User: What surface does this minibinder cover on its target, an HPr domain-containing protein from Planctomycetota?

Target: MESAWGSTEVEWFDKFMNVGELSRMSEQTGPLRRRVTIRNRAGLHARAASLVRDTVLKHRCRVTLIKAEDPSASLNGAPRADGTSVIEMLSLGAMEGEPLIIEAEGEEAPQVLDALERLVECKFWEDDFAPESQQTFPG

Starting binder: SNKLSIEYLEFNVEEDREYLEELEEEMREDDSKDPEERKILRAKYEDNKETYEKLVRILEERKNQ

Computed backbone of the complex, before any changes:
């Protein structure tokens, strides 16, 4: 009587609690990814990479730039650069028109992705944006 | 196959040298009494100087191969 019902309820309750915890943990294990396209004529050159580094250092986050097109696909073997290393970012060879995946992991990952996407969209404050955007930079 | 060309490395070395000159001029012109702005500018200069020196070394190594 009591053993059949009590045992079933305890097992059911424990199982649900454990499954819920595991599900929440697995949802938080992946980094966030954002695709951008290089828009300035000089590409991801030294000055542009310095702007990326400055932006990343303002956030509690780790950032990796990956030379690839699709953030949901396997990125195995794609060239990667630490977002705080200008030399590594230069080595990507990312030129105008080329896509990059910005991968961010940490407390401020959404914020740094938004800031970096804006930086790329504004052409690193080069070319068309130098006269107007100079007064509100850095972002 | 995706390595930076010598020409692109030369471009980046020269661009970074010019940027260092801009930062040096900015530091000379900063008569302002804002210590925080001056500290930020100095840090930016030092970071870019380190990058410049590394780029020069990489360019020299590439030219010797």
């Amino acid at each position: 009587m009591e053993s059949a019902w009590g045992s079933t309820e305890v097992e059911w309750f424990d199982k649900f609690m454990n499954v819920g915890e595991l599900s929440r943990m697995s949802e938080q294990t992946g980094p966030l990814r954002r695709r951008v396209t290089i828009r300035n004529r000089a590409g991801l050159h030294a000055r542009a990479a310095s702007l990326v580094r400055d932006t990343v250092l303002k956030h509690r986050c780790r950032v990796t730039l990956i030379k690839a097109e699709d953030p949901s696909a396997s990125l195995n073997g794609a060239p990667r650069a630490d977002g705080t290393s200008v030399i590594e970012m230069l080595s990507l060879g990312a030129m105008e028109g080329e896509p990059l995946i910005i991968e961010a992991e940490g407390e401020e990952a959404p914020q740094v992705l938004d800031a970096l996407e804006r930086l790329v969209e504004c052409k690193f404050w080069e070319d068309d944006f130098a006269p107007e955007s100079q007064q509100t930079f850095p972002g | 196959s995706n390595k930076l060309s010598i020409e692109y490395l030369e471009f980046n070395v020269e661009e970074d040298r010019e940027y260092l000159e801009e930062l040096e001029e900015e530091m000379r012109e900063d008569d302002s009494k804002d210590p925080e702005e001056r500290k930020i500018l100095r840090a930016k200069y030092e970071d870019n100087k380190e990058t410049y020196e590394k780029l020069v070394r990489i360019l020299e190594e590439r030219k010797n191969q």

Expert: It covers a mostly helical patch that includes the target's H45, A46, R47 and S50 and the hydrophobic V86, I87 and L90. Two binder helices and a loop lie against it. Every structure and effect here comes from computational prediction, with nothing measured in a lab. Each design is built on and compared with the best so far, the incumbent.

User: What does N12E+E15Q+D47S do?

Expert: It is predicted to impair binding, so the starting design remains the incumbent. Originally, binder N12 touches target H45, A46 and L90 and hydrogen-bonds to the A46 backbone. Binder E15 lies against target H45, and binder D47 grazes target R53. The variant cannot be placed reliably. Losing asparagine's hydrogen-bond donor may matter, but the three effects cannot be separated.

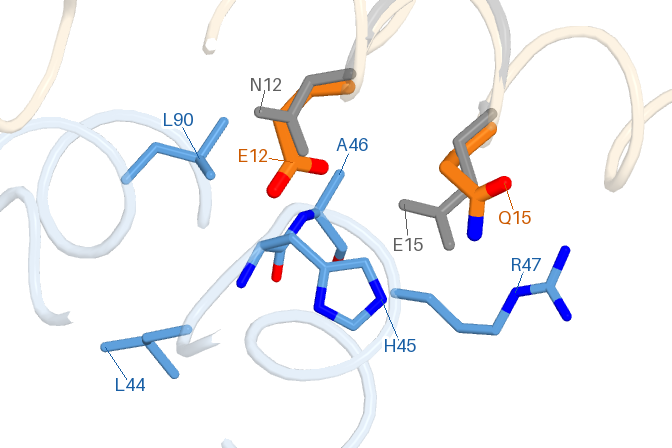
N12E+E15Q overlaid on the earlier pose near target H45, A46 and L90, with old side chains gray, new ones orange and target residues blue. Throughout, dashed lines are the polar contacts of just the one model drawn; the text follows the consensus of the predictions, so the two can differ.

User: And L4M+D47K+T51D?

Expert: This design is predicted to improve binding and becomes the incumbent. In the binder's second helix, D51 keeps threonine's contact with target V86 and adds a salt bridge to target R53, while K47 rests against target R53 and L57. In the binder's loop, M4 touches target L90, where leucine also reached S91. Binder Y8 shifts from target M95 to L90, losing its hydrogen bond to the target's A42 backbone. The salt bridge plausibly helps, though no mutation can take sole credit.

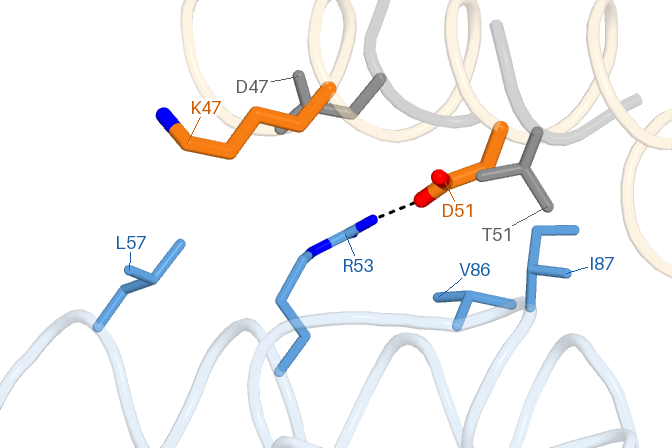
T51D+D47K with target R53, L57, V86 and I87.

User: What about F11L?

Expert: Binding is predicted to be impaired, and F11 stays. Its ring, on the binder's first helix, lies against target A42 and H45, whereas leucine makes no lasting contact. The smaller side chain probably lacks the reach and flat face to cover that loop.

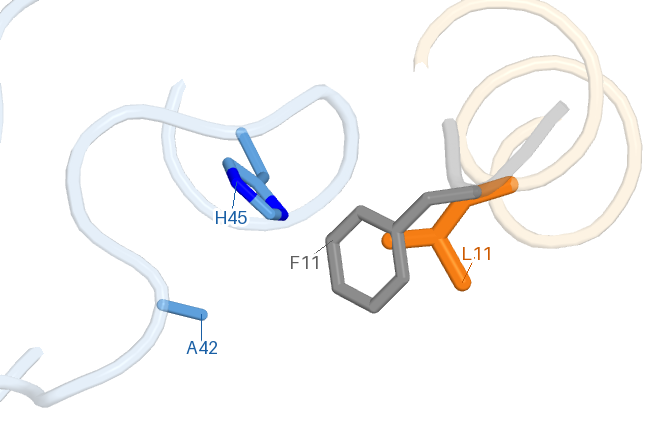
F11L beside target A42 and H45.

User: How does N12H fare?

Expert: It is predicted to impair binding severely and is dropped. No dependable arrangement of the complex emerges. Asparagine's compact amide fits among target H45, A46 and L90 while bonding to the backbone, and a histidine ring likely cannot reproduce that geometry.

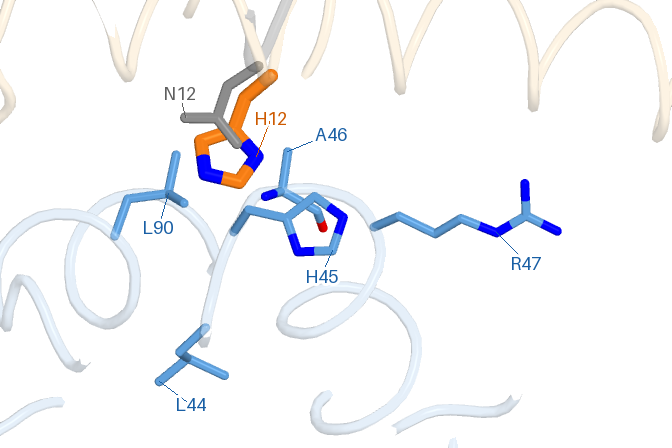
N12H overlaid on the earlier pose, with target H45, A46 and L90.

User: What happens with F11W+E22P+K44A?

Expert: The prediction is a large impairment of binding, so the incumbent stands. Beforehand, binder F11 touches target A42 and H45, binder E22 forms a salt bridge with target R47, and binder K44 skims target D54. The variant's placement is uncertain. Proline may disrupt the first helix because it lacks a backbone hydrogen-bond donor, but either other mutation could contribute.

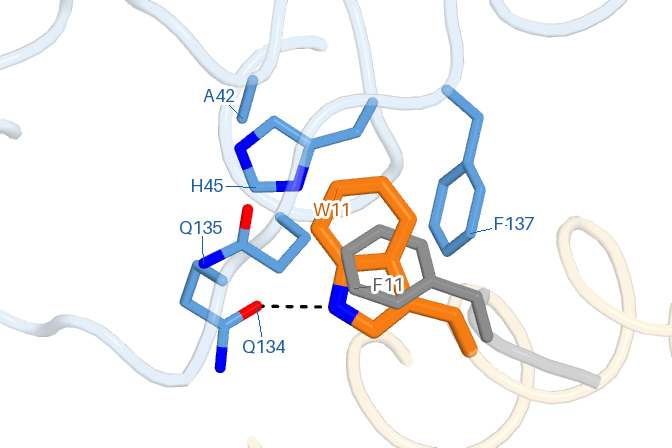
F11W with target A42, H45, Q134, Q135 and F137.

User: And D51W?

Expert: It is predicted to impair binding greatly, and binder D51 is kept. Aspartate pairs with target R53 and touches target V86, while the tryptophan design finds no convincing position. A bulky neutral ring cannot make that salt bridge and may crowd a site that accepts the smaller threonine and aspartate.

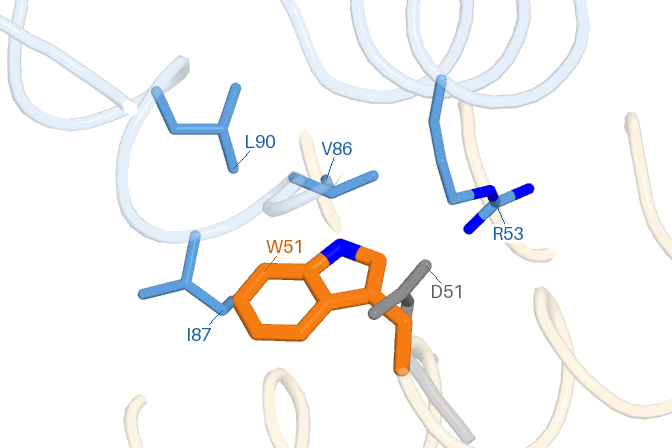
D51W overlaid on the earlier pose, with target R53, V86, I87 and L90.

User: What does D16L do?

Expert: D16L is predicted to improve binding and joins the incumbent. Aspartate at this first-helix position only brushes target A46 and R47, whereas leucine settles against A46. A nonpolar side chain probably suits alanine's methyl group better than a carboxylate, which is costly to take out of water.

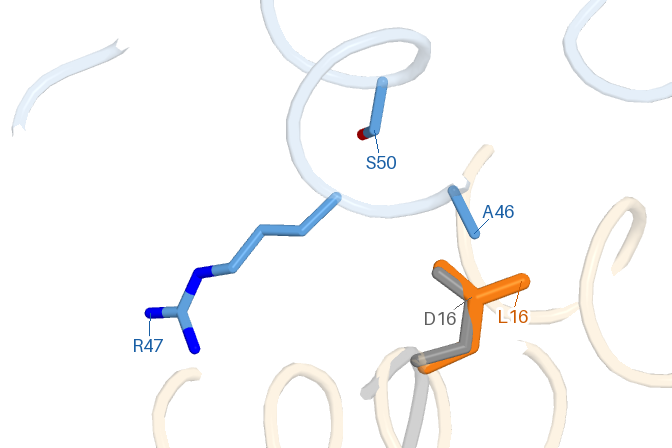
D16L with target A46, R47 and S50.

User: And its neighbor, E15V?

Expert: It is predicted to improve binding greatly and is carried forward. Glutamate lies against target H45 alone, while valine meets H45, A46 and R47. The gain comes despite a lost hydrogen bond between binder N48 and target R53. Compact hydrophobic packing seems to suit this spot. Removing the charge might also help, since binder E15 sits near the like-charged target E126 in the starting design.

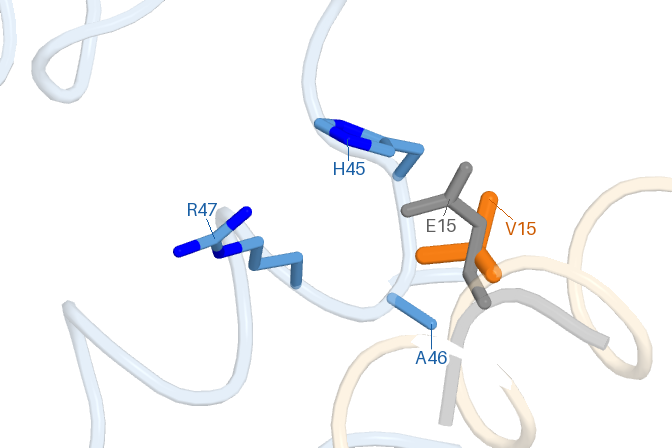
E15V with target H45, A46 and R47.

User: What comes of Y19E?

Expert: Binding is predicted to be strongly impaired, so Y19 stays. This first-helix tyrosine lies against target R47, and glutamate replaces that contact with a salt bridge. Binder N48 also switches its hydrogen bond from target S50 to R53. An exposed charge pair competes with water and may be worth less than a broad ring against arginine.

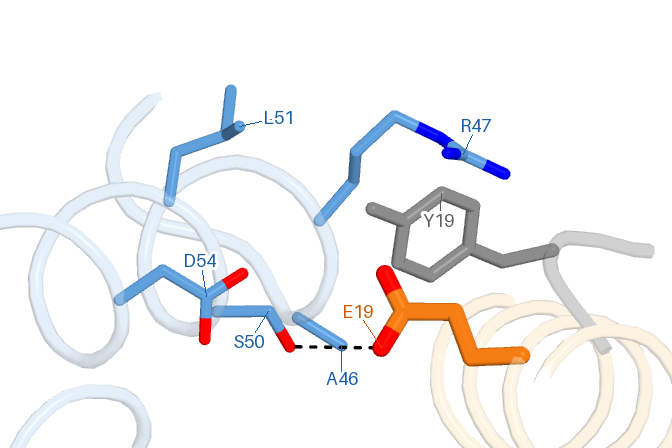
Y19E with target A46, R47, S50, L51 and D54.

User: How about E22W?

Expert: Predicted binding is about the same, and the incumbent keeps E22. The salt bridge to target R47 disappears, and tryptophan finds no consistent partner. That suggests this first-helix charge pair contributes little.

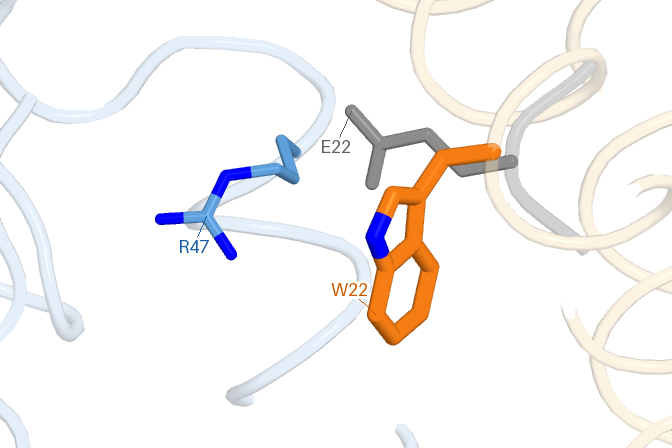
E22W with target R47.

User: What does L16R do?

Expert: It is predicted to impair binding sharply and is discarded. Leucine covers target A46, but with arginine the binder has no trustworthy placement. A long, charged side chain presumably fits poorly against this small nonpolar patch.

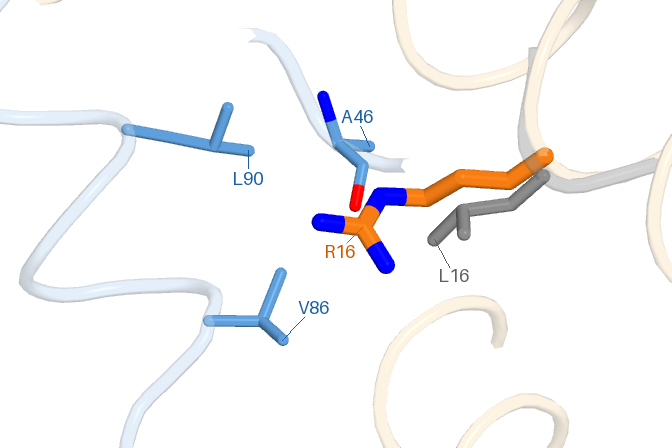
L16R overlaid on the earlier pose, with target A46, V86 and L90.

User: And N12F?

Expert: A severe impairment of binding is predicted, so N12 remains. The complex is too uncertain to read new contacts from. Phenylalanine's side chain cannot hydrogen-bond to the target's A46 backbone and, like histidine, is probably too bulky for the space by target H45 and L90.

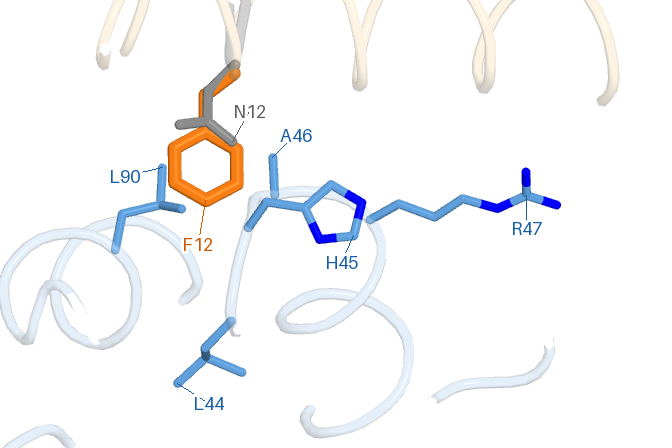
N12F overlaid on the earlier pose, with target H45, A46 and L90.

User: What about K47S?

Expert: It leaves predicted binding essentially unchanged and is not adopted. Binder K47 rests on target R53 and L57, while serine scarcely reaches R53. Those contacts appear dispensable, hinting that the earlier gain from L4M+D47K+T51D does not depend on the lysine's packing.

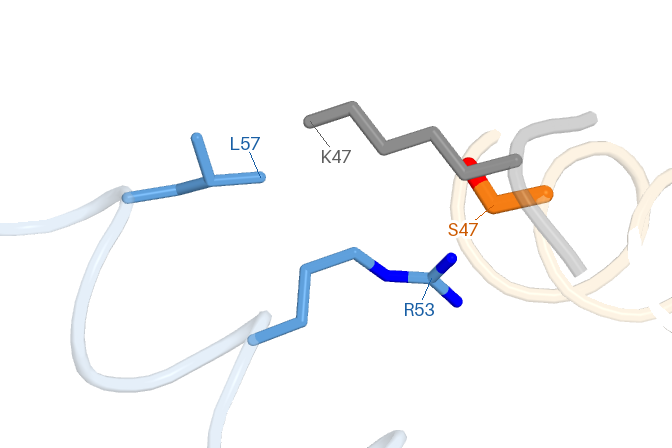
K47S with target R53 and L57.

User: How does Y19D fare?

Expert: It is predicted to impair binding heavily, and tyrosine is retained. Aspartate trades the ring's packing for a salt bridge with target R47, and binder N48 loses its hydrogen bond to target S50. Both acidic replacements share these changes, so either loss could underlie the result.

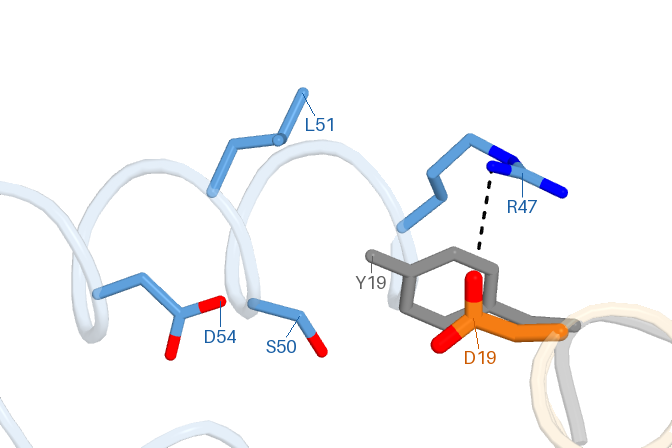
Y19D with target R47, S50, L51 and D54.

User: What happens with M4G+Y8W+L16F?

Expert: Together they are predicted to impair binding greatly, leaving the incumbent in place. Binder M4 touches target L90 and S91 in the incumbent, and glycine holds neither. Binder Y8 rests on target L90, whereas tryptophan meets target L44, H45 and M95 and hydrogen-bonds to the L90 backbone. Binder F16 keeps leucine's contact with target A46 and adds V86, but binder F11 loses target H45. The losses may outweigh the new contacts, though no single mutation can be blamed.

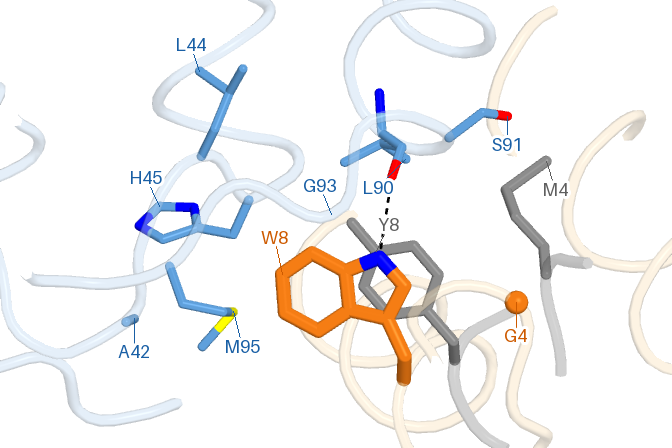
Y8W+M4G with target L44, H45, L90, S91 and M95.

User: And V15Y?

Expert: Binding is predicted to be badly impaired, so V15 stays. Valine fits against target H45, A46 and R47, while the tyrosine design cannot be positioned with confidence. Its large, rigid ring probably needs more room than this site offers.

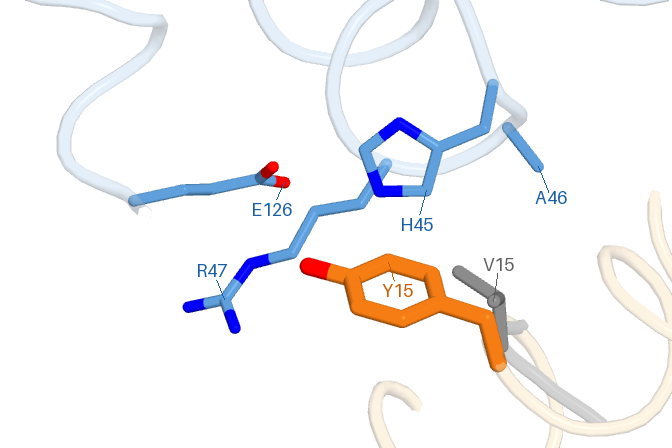
V15Y overlaid on the earlier pose, with target H45, A46, R47 and E126.

User: What does L16I do?

Expert: Predicted binding holds about level, and the incumbent keeps leucine. Both isomers touch target A46, suggesting that aliphatic character matters more here than where the side chain branches.

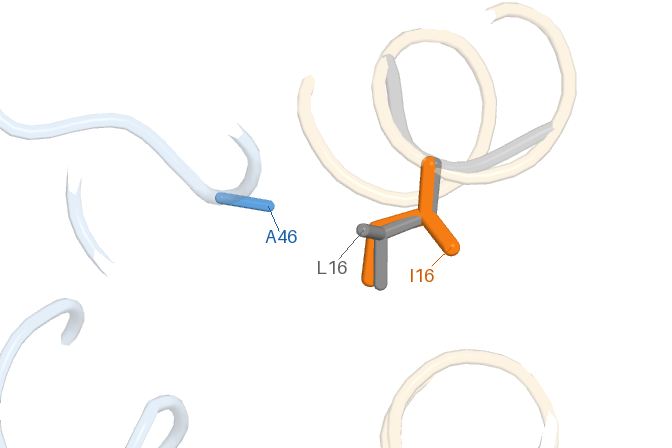
L16I beside target A46, with the old binder overlaid on the new pose.

User: Which design is best overall?

Expert: The one carrying L4M+E15V+D16L+D47K+T51D. It is predicted to improve binding greatly over the start, and its interface is modelled with confidence.

Final binder: SNKMSIEYLEFNVEVLREYLEELEEEMREDDSKDPEERKILRAKYEKNKEDYEKLVRILEERKNQ

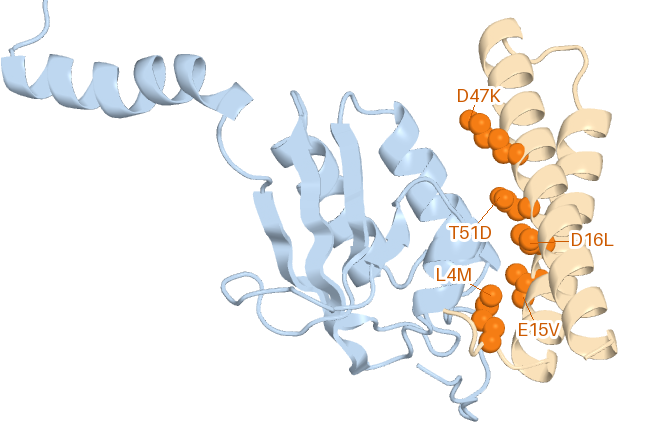
The whole final complex, with the target pale blue, the binder pale orange and side chains that differ from the start as orange spheres.

User: What does this target want from a binder?

Expert: The predictions favor a close fit around target H45, A46 and R47. On the binder's first helix, that means phenylalanine at 11, asparagine at 12 for its backbone hydrogen bond, compact valine at 15, leucine or isoleucine at 16, and tyrosine at 19.

On the second helix, the favored design pairs binder D51 with target R53, binder N48 with target S50, and binder K44 with target D54. Binder M4, Y8, K54 and L55 cover the hydrophobic patch around target I87 and L90. Of these positions, only 51 is mutated alone, so the evidence for the rest is thinner.

Binder positions 22 and 47 each tolerate the single mutation tried, although proline within a helix remains a risk. The predictions argue against rings at 12, bulky aromatics at 15 or 51, charge at 16, shrinking F11 to leucine, and exchanging Y19 for an acid, even when that creates a salt bridge.